# Fitting a minibinder to a Novosphingobium regulator

How do you grip a surface that is both greasy and charged? This site, on a putative transcriptional regulator from an unclassified Novosphingobium, mixes aromatic and aliphatic helical faces with aspartates, arginines and polar loops. A binder has to cover the hydrocarbon without stranding polar groups away from water.

Every structure and outcome here is a computational prediction, judged at the interface rather than measured.

Target sequence, possibly one domain of the protein: MGTYDQNMERHSNRHLMVGVTLRGLQLLTRELGLDLFSQPALEMLFHLYAKPDGPPCSLTGLTSVSSTSERNSQRIVHRMVKEAMVRTGPDDCDGRRTIVDLTDRGRQAIDRFLDDWATSAEVLALLDRNSTSRR

Starting binder, 92 residues: GDDDDEDDEEDDAEFDRFLRDAKRRYADDPAQYALFLKRQMDKYKRLMAELEAEDDDSEEKKKKLRRAKRKRQKAALQFLKNLLEIMKELAQ

Predicted structure:
């Protein structure tokens, strides 16, 4: 396989990767709306989604995973509450701490995104390319 | 109660081991591991729908729903992680 063929293969792989990424962005935008579609919002929402039935996530713990300032992260959490994606409340163990949880609506939105993305033609094409390349 | 928490912890550990064993089995074929994970997501989505359709409010049903939700979530997160690894490999 010459240098020209290697470049064409890399271009083809990158095209598939872009397709998967764009479909993911489309599906997330459909579930969250443009107001909540931002990197800090996604980081915090996926952090809550990945947390199993363990201790509740504190507001400080949640905002610390965000790529933006603490102040902006708290503003985004407030907006997520207004959109019924998360809820806040006092910590049962320490009433001075604020906890944040996904609502059923928030959890279901992420569930639908992952289900639809996993079954998309774009993801299936990427998986087929990976399987073929390894043969 | 506390006994339920310990049973859930054992159920979580068993499922984590199940996914790790599958990852090792498919180590040379990440696309097949991704398809395996998608089948797990589908399995627990269907189980949740079946349990929710039962006209039953028992603690046993609630326990099964809680476990199915967790397994669906774990499989979905592993699918995402594995997909990102596949994309990283293809970018090289």
């Amino acid at each position: 396989m010459g240098t020209y063929d290697q470049n064409m293969e890399r271009h083809s792989n990158r095209h598939l990767m872009v397709g998967v990424t764009l479909r993911g962005l489309q599906l997330l935008t459909r579930e969250l709306g443009l107001d909540l579609f931002s990197q800090p919002a996604l980081e915090m929402l996926f952090h809550l989604y990945a947390k199993p039935d363990g201790p509740p996530c504190s507001l400080t713990g949640l905002t610390s995973v965000s790529s933006t300032s603490e102040r902006n992260s708290q503003r985004i959490v407030h907006r997520m509450v207004k959109e019924a994606m998360v809820r806040t409340g006092p910590d049962d163990c320490d009433g001075r701490r604020t906890i944040v949880d996904l609502t059923d609506r928030g959890r279901q939105a992420i569930d639908r995104f992952l289900d639809d993305w996993a079954t998309s033609a774009e993801v299936l094409a990427l998986l087929d390319r990976n399987s073929t390349s390894r043969r | 109660g506390d006994d339920d928490d310990e049973d859930d912890e054992e159920d979580d550990a068993e499922f984590d081991r199940f996914l790790r064993d599958a990852k090792r089995r498919y180590a040379d074929d990440p696309a097949q591991y991704a398809l395996f994970l998608k089948r797990q997501m589908d399995k627990y989505k269907r189980l949740m729908a079946e349990l929710e359709a039962e006209d039953d409010d028992s603690e046993e049903k609630k326990k099964k729903l809680r476990r199915a939700k967790r397994k669906r979530q774990k499989a979905a997160l592993q699918f995402l992680k594995n997909l990102l690894e596949i994309m990283k490999e293809l970018a090289q």

The binder meets the target mainly through its second and third helices. A script chooses the changes, and each candidate is compared with the baseline, the best design so far. All changes are in the binder; target residues are identified as such.

## 1. A hydroxyl in helix 1

Problem: What does F18Y do?

Solution: Predicted binding is about the same, so the baseline stays. Neither ring makes steady contact with the target, which probably leaves the new hydroxyl nothing to contribute.

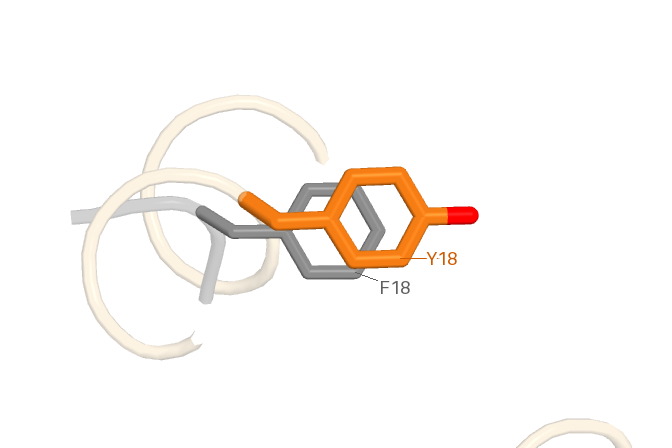
F18Y, with the old side chain gray and the new one orange; target residues, blue in these close-ups, are too distant to appear. Dashes in these pictures mark polar contacts in a single prediction; the discussion ignores those that don't recur across predictions.

## 2. Serine at 87

Problem: How does M87S fare in helix 3?

Solution: The candidate is predicted to bind more weakly and is dropped. M87 rests against target M17, V20 and L126. The new complex has no reliable placement, but a short, polar serine would plausibly leave that hydrophobic patch uncovered.

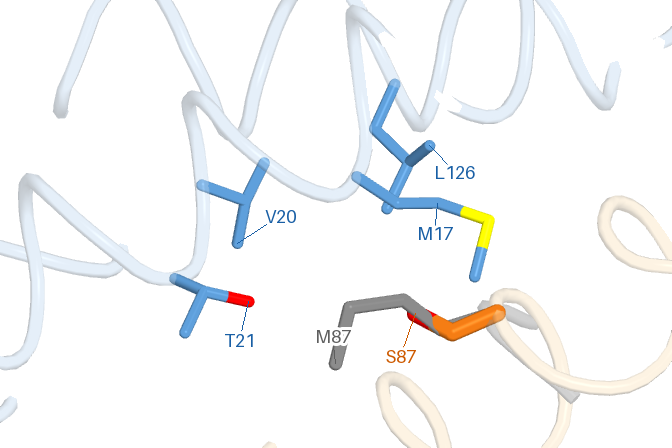
M87S beside target M17, V20, T21 and L126.

## 3. Hydrophobic swaps along helix 3

Problem: What follows from L77V/I86V/M87F?

Solution: Weaker binding is predicted, and the baseline stands. Originally L77 meets target Y49 and A50, I86 meets target L126 and N130, and M87 covers the patch around target M17. The replacements are all nonpolar but differently shaped. With the resulting pose uncertain, no single change can be blamed.

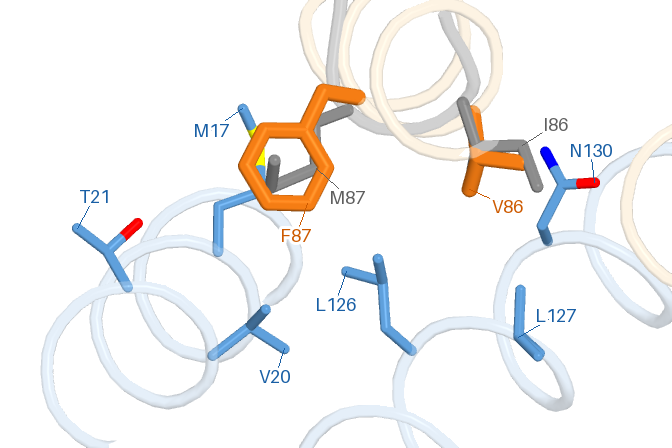
M87F and I86V near target M17, V20, L126 and N130.

## 4. Two tyrosines and an aspartate

Problem: How does the binder respond to P30Y/A76Y/E89D?

Solution: It is predicted to bind much more weakly, so the changes are discarded. In the baseline, P30 touches target R134, E89 forms a salt bridge with that arginine, and A76 sits against target L114. No dependable pose emerges. A tyrosine may crowd the space alanine occupies, and aspartate has less reach than glutamate, but these effects cannot be separated.

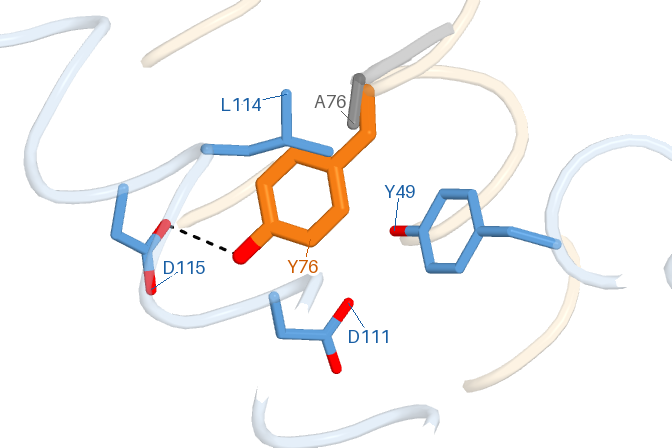
A76Y among target Y49, D111, L114 and D115.

## 5. Moving a leucine, adding a charge

Problem: What is the effect of A76L/L77A/L90E?

Solution: This candidate is predicted to bind far more weakly and is set aside. The changes enlarge the side chain facing target L114, trim the one facing target Y49 and A50, and put an acid where leucine meets target N13 and L126. The pose is unresolved. Crowding at 76 and the cost of stripping water from E90 are both possible causes.

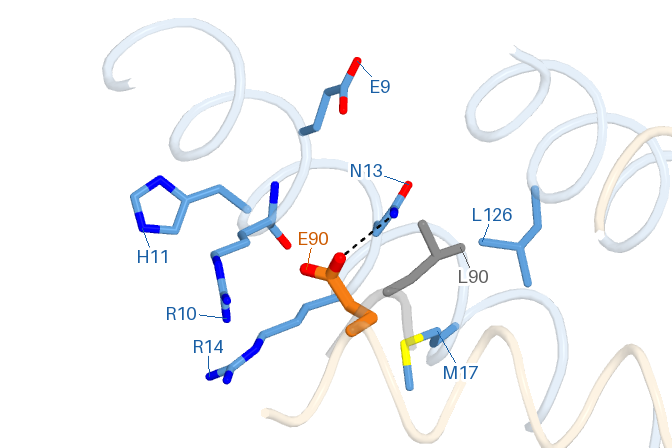
L90E near target N13, R14, M17 and L126.

## 6. The start of helix 2

Problem: What does P30Q do alone?

Solution: Predicted binding hardly moves, and proline stays. P30 leans on target R134, whereas Q30 only grazes target N130. That proline contact appears dispensable.

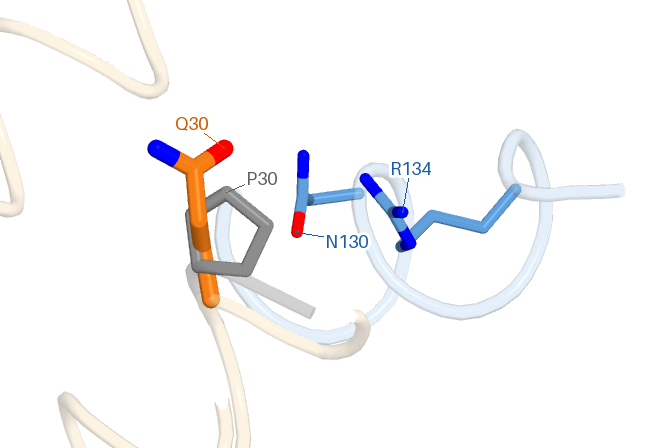
P30Q with target N130 and R134.

## 7. Charge, ring and glycine

Problem: Where does K45E/F79Y/L83G lead?

Solution: The prediction is for much weaker binding, and the baseline holds. K45 in helix 2 pairs with target D115, F79 touches target A118 and V123, and L83 touches target W117 and V123. The candidate cannot be placed with confidence. It may suffer from acid facing acid, a hydroxyl in nonpolar surroundings, or the gap glycine leaves.

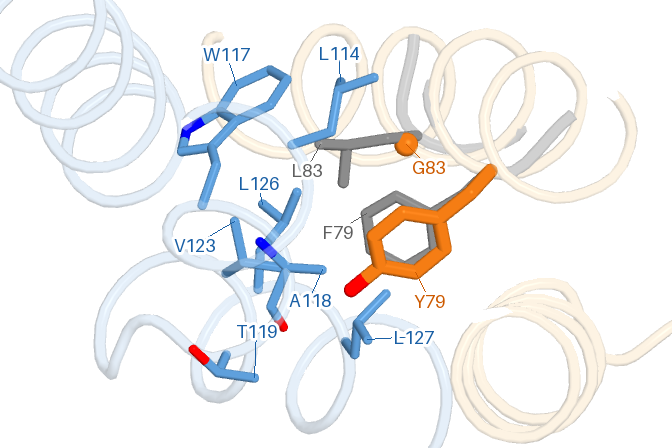
F79Y and L83G near target W117, A118 and V123, with the candidate laid onto the baseline pose.

## 8. A change in each helix

Problem: What happens with E6A/D42M/M87F?

Solution: The candidate is predicted to bind more tightly and becomes the baseline. Position 6 has no steady target contact before or after. D42 has none either, but M42 reaches target D115 and T119, replacing a negative charge near an acid with a flexible, neutral chain. F87 covers target M17, V20 and L126, as methionine does, with a broader face.

Elsewhere, binder D29 and Q32 gain hydrogen bonds to target T132 and S131, while D28 and P30 let go of target R134. The credit belongs to the set, though M87F's presence here suggests it was not solely responsible for candidate 3's result.

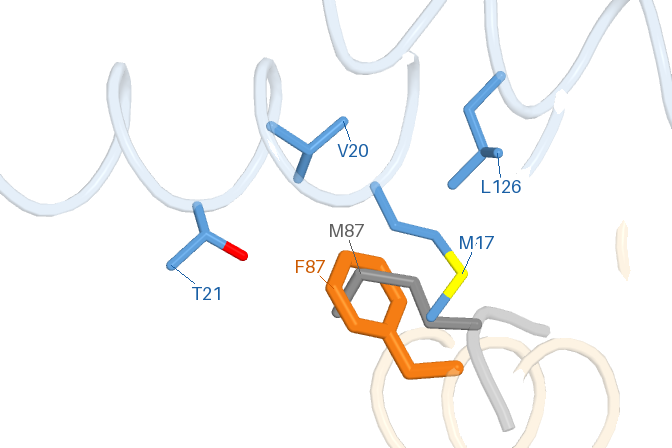
M87F against target M17, V20, T21 and L126.

## 9. Serine at 70

Problem: How does R70S play out in helix 3?

Solution: Binding is predicted to be essentially unchanged, so arginine remains. R70 forms a salt bridge with target D53, while S70 makes no lasting contact. Water competes well for exposed charges, which may explain why this pair is worth so little.

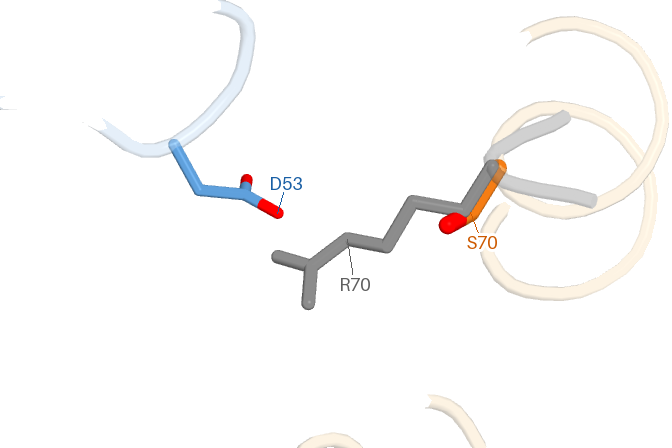
R70S beside target D53.

## 10. Threonine at 77

Problem: What comes of L77T?

Solution: This change is predicted to make the binder bind more tightly, and it is kept. Leucine touches target Y49 and A50; threonine touches only A50. However, binder R72 and K74 pick up salt bridges to target D111 and D53, and binder Q73 meets target R107. Threonine may let helix 3 settle better, although size alone is not an established explanation: valine and alanine appeared here in combinations predicted to be weaker.

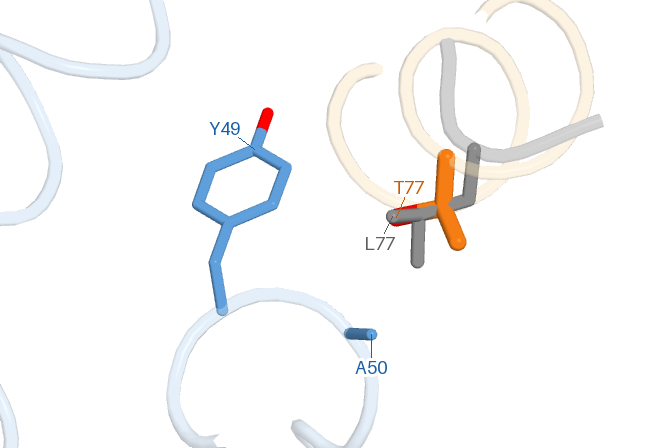
L77T next to target Y49 and A50.

## 11. Three leucines

Problem: How does L80N/L83F/L90I compare?

Solution: It is predicted to bind far more weakly and goes no further. L80 and L83 both lie against target W117, and L90 meets target N13, M17, L126 and N130. No trustworthy pose shows the new contacts. Asparagine brings polarity to the tryptophan's face, while phenylalanine and isoleucine alter the shape, and any of them could disturb the fit.

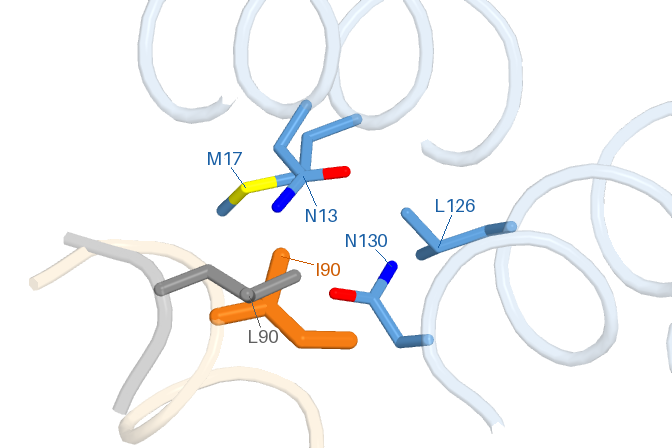
L90I among target N13, M17, L126 and N130.

## 12. Revisiting 42, 77 and 87

Problem: What does M42D/T77L/F87M do?

Solution: Much weaker binding is predicted, so the baseline is retained. D42 loses methionine's contacts with target D115 and T119, M87 no longer reaches target V20, and L77 regains target Y49. Some starting contacts return, including binder K45's salt bridge to target D115, but hydrogen bonds from binder D29 and Q32 are lost. The result supports M42, T77 and F87 as a group.

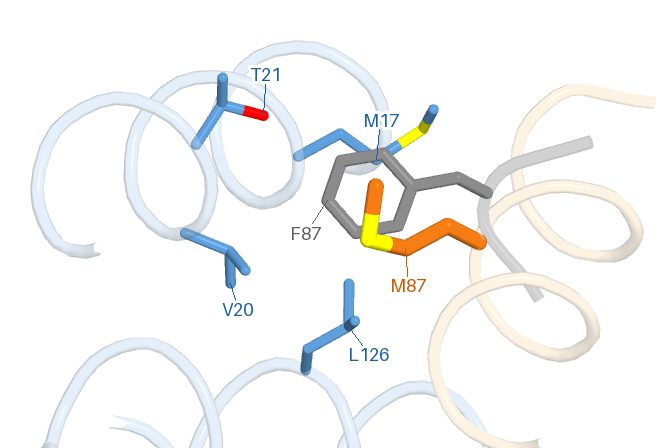
F87M with target M17, V20, T21 and L126.

## 13. Methionine at 83

Problem: What is the outcome of L83M?

Solution: The candidate is predicted to bind more tightly and takes over as the baseline. L83 currently touches only target W117, whereas M83 also reaches target V123 and L127. Binder F79 gains contact with target W117, and binder L80 with target F46. A long, unbranched side chain seems to follow this hydrophobic surface better.

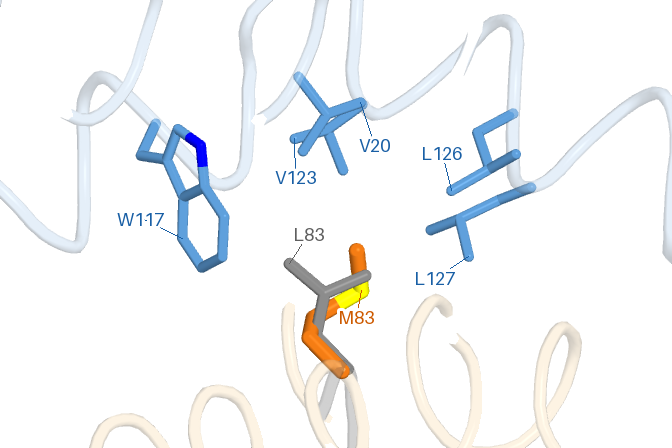
L83M among target W117, V123, L126 and L127.

## 14. Tyrosine at 70

Problem: How does R70Y fare?

Solution: Tighter binding is predicted, and the change is carried forward. Arginine's salt bridge with target D53 gives way to tyrosine resting on target P52; aromatic rings often stack well against proline. Binder R66 now pairs with target D53, and binder K74 also meets target P52. Since serine here made little difference, the gain probably comes from what the ring adds and how its neighbors rearrange.

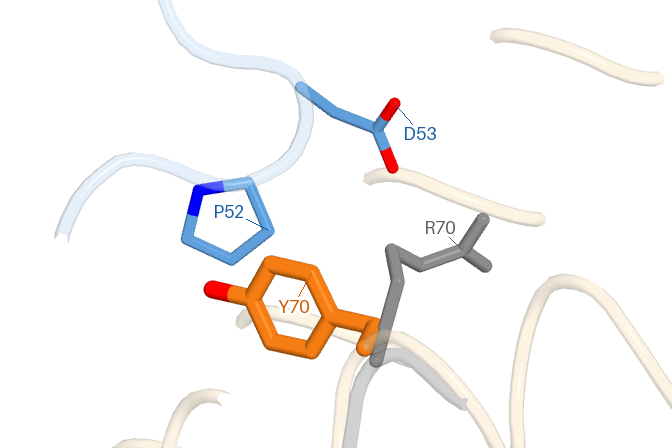
R70Y beside target P52 and D53.

## 15. Modest swaps on two helices

Problem: What results from A31S/K69R/A76G?

Solution: The trio is predicted to bind more tightly and forms the new baseline. Like alanine, S31 touches target L127 and S131, and it makes a hydrogen bond to the backbone of target N130. R69, like lysine, sits against target R107 despite their shared charge. A76 contacts target Y49 and L114, while G76 merely brushes L114.

Binder D12 also loses its proximity to the like-charged target D53. The hydrogen bond and extra room at 76 could each help, but neither is tested alone.

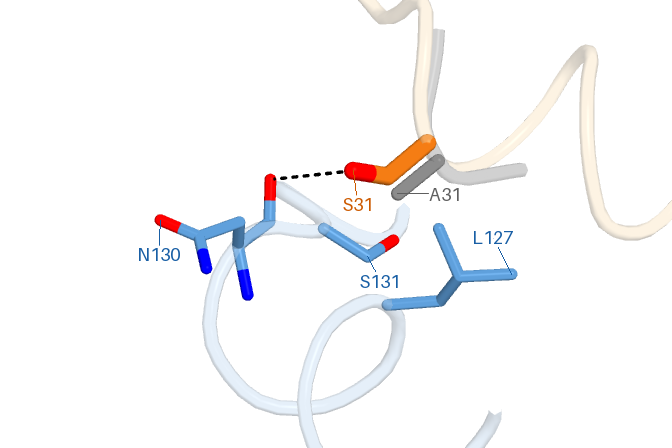
A31S near target L127, N130 and S131.

## 16. The polar stretch of helix 3

Problem: What does R69K/R72Y/T77N bring?

Solution: The binder is predicted to bind much more weakly, and all three changes are dropped. K69 leaves target R107. Y72 still touches target D111 and hydrogen-bonds to target D115, but arginine's salt bridges to both are gone. N77 adds contact with target Y49 to that with A50.

Binder Y70 slips from target P52, and binder Q73 loses its hydrogen bond to the target Y49 backbone. Binder K45 gains a salt bridge to target D115, apparently too little compensation. Losing the charge at 72 is a plausible cause, though it is not isolated.

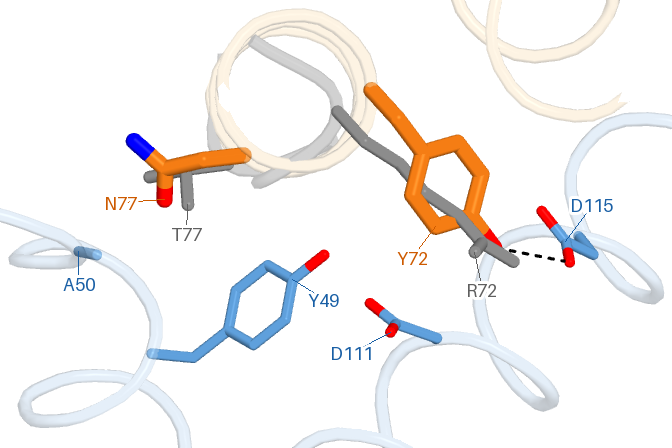
R72Y and T77N with target Y49, A50, D111 and D115.

## 17. Valine at 35

Problem: What does L35V do in helix 2?

Solution: The prediction shows no real difference in binding, so leucine stays. L35 rests on target L127, which valine scarcely reaches. Binder S31, A34 and M83 also cover that residue in the baseline, perhaps making this contact redundant.

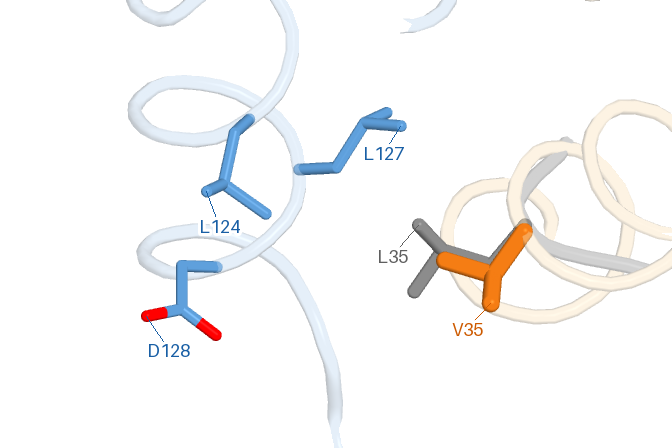
L35V near target L124, L127 and D128.

## What this target wants

The best design is candidate 15, carrying E6A/A31S/D42M/K69R/R70Y/A76G/L77T/L83M/M87F. It is predicted to bind far more tightly than the start, with a confidently modelled interface.

Final sequence: GDDDDADDEEDDAEFDRFLRDAKRRYADDPSQYALFLKRQMMKYKRLMAELEAEDDDSEEKKKKLRRARYKRQKAGTQFLKNMLEIFKELAQ

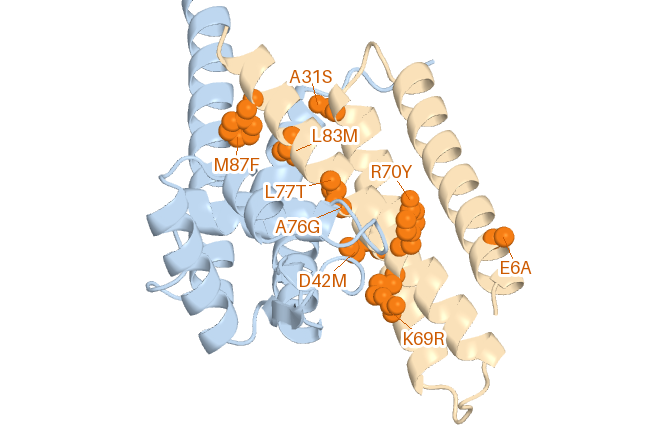
The final complex, with the target pale blue, the binder pale orange and side chains that differ from the start as orange spheres.

The predictions favor a hydrophobic stripe along binder helix 3. F79 and L80 cover target W117, flexible M83 spans target W117, V123 and L127, and F87 and L90 cover the patch around target M17 and L126. On helix 2, K38, M41 and M42 meet the target helix running from L114 to T119, with a neutral chain apparently preferred at 42.

Earlier in helix 3, the predictions favor tyrosine at 70 against target P52, threonine at 77 against target A50, and a small residue at 76. Binder R72 pairs with target D111 and D115, and binder R66 with target D53. Binder D29, S31 and Q32 supply hydrogen bonds to target residues 130 to 132.

Serine at 87 is disfavored on its own. Evidence from combined changes also argues against bulk at 76, polar groups or gaps in the hydrophobic stripe, acids facing target D115, and removing the charge at 72. Positions 18, 30 and 35 appear tolerant of the changes tried.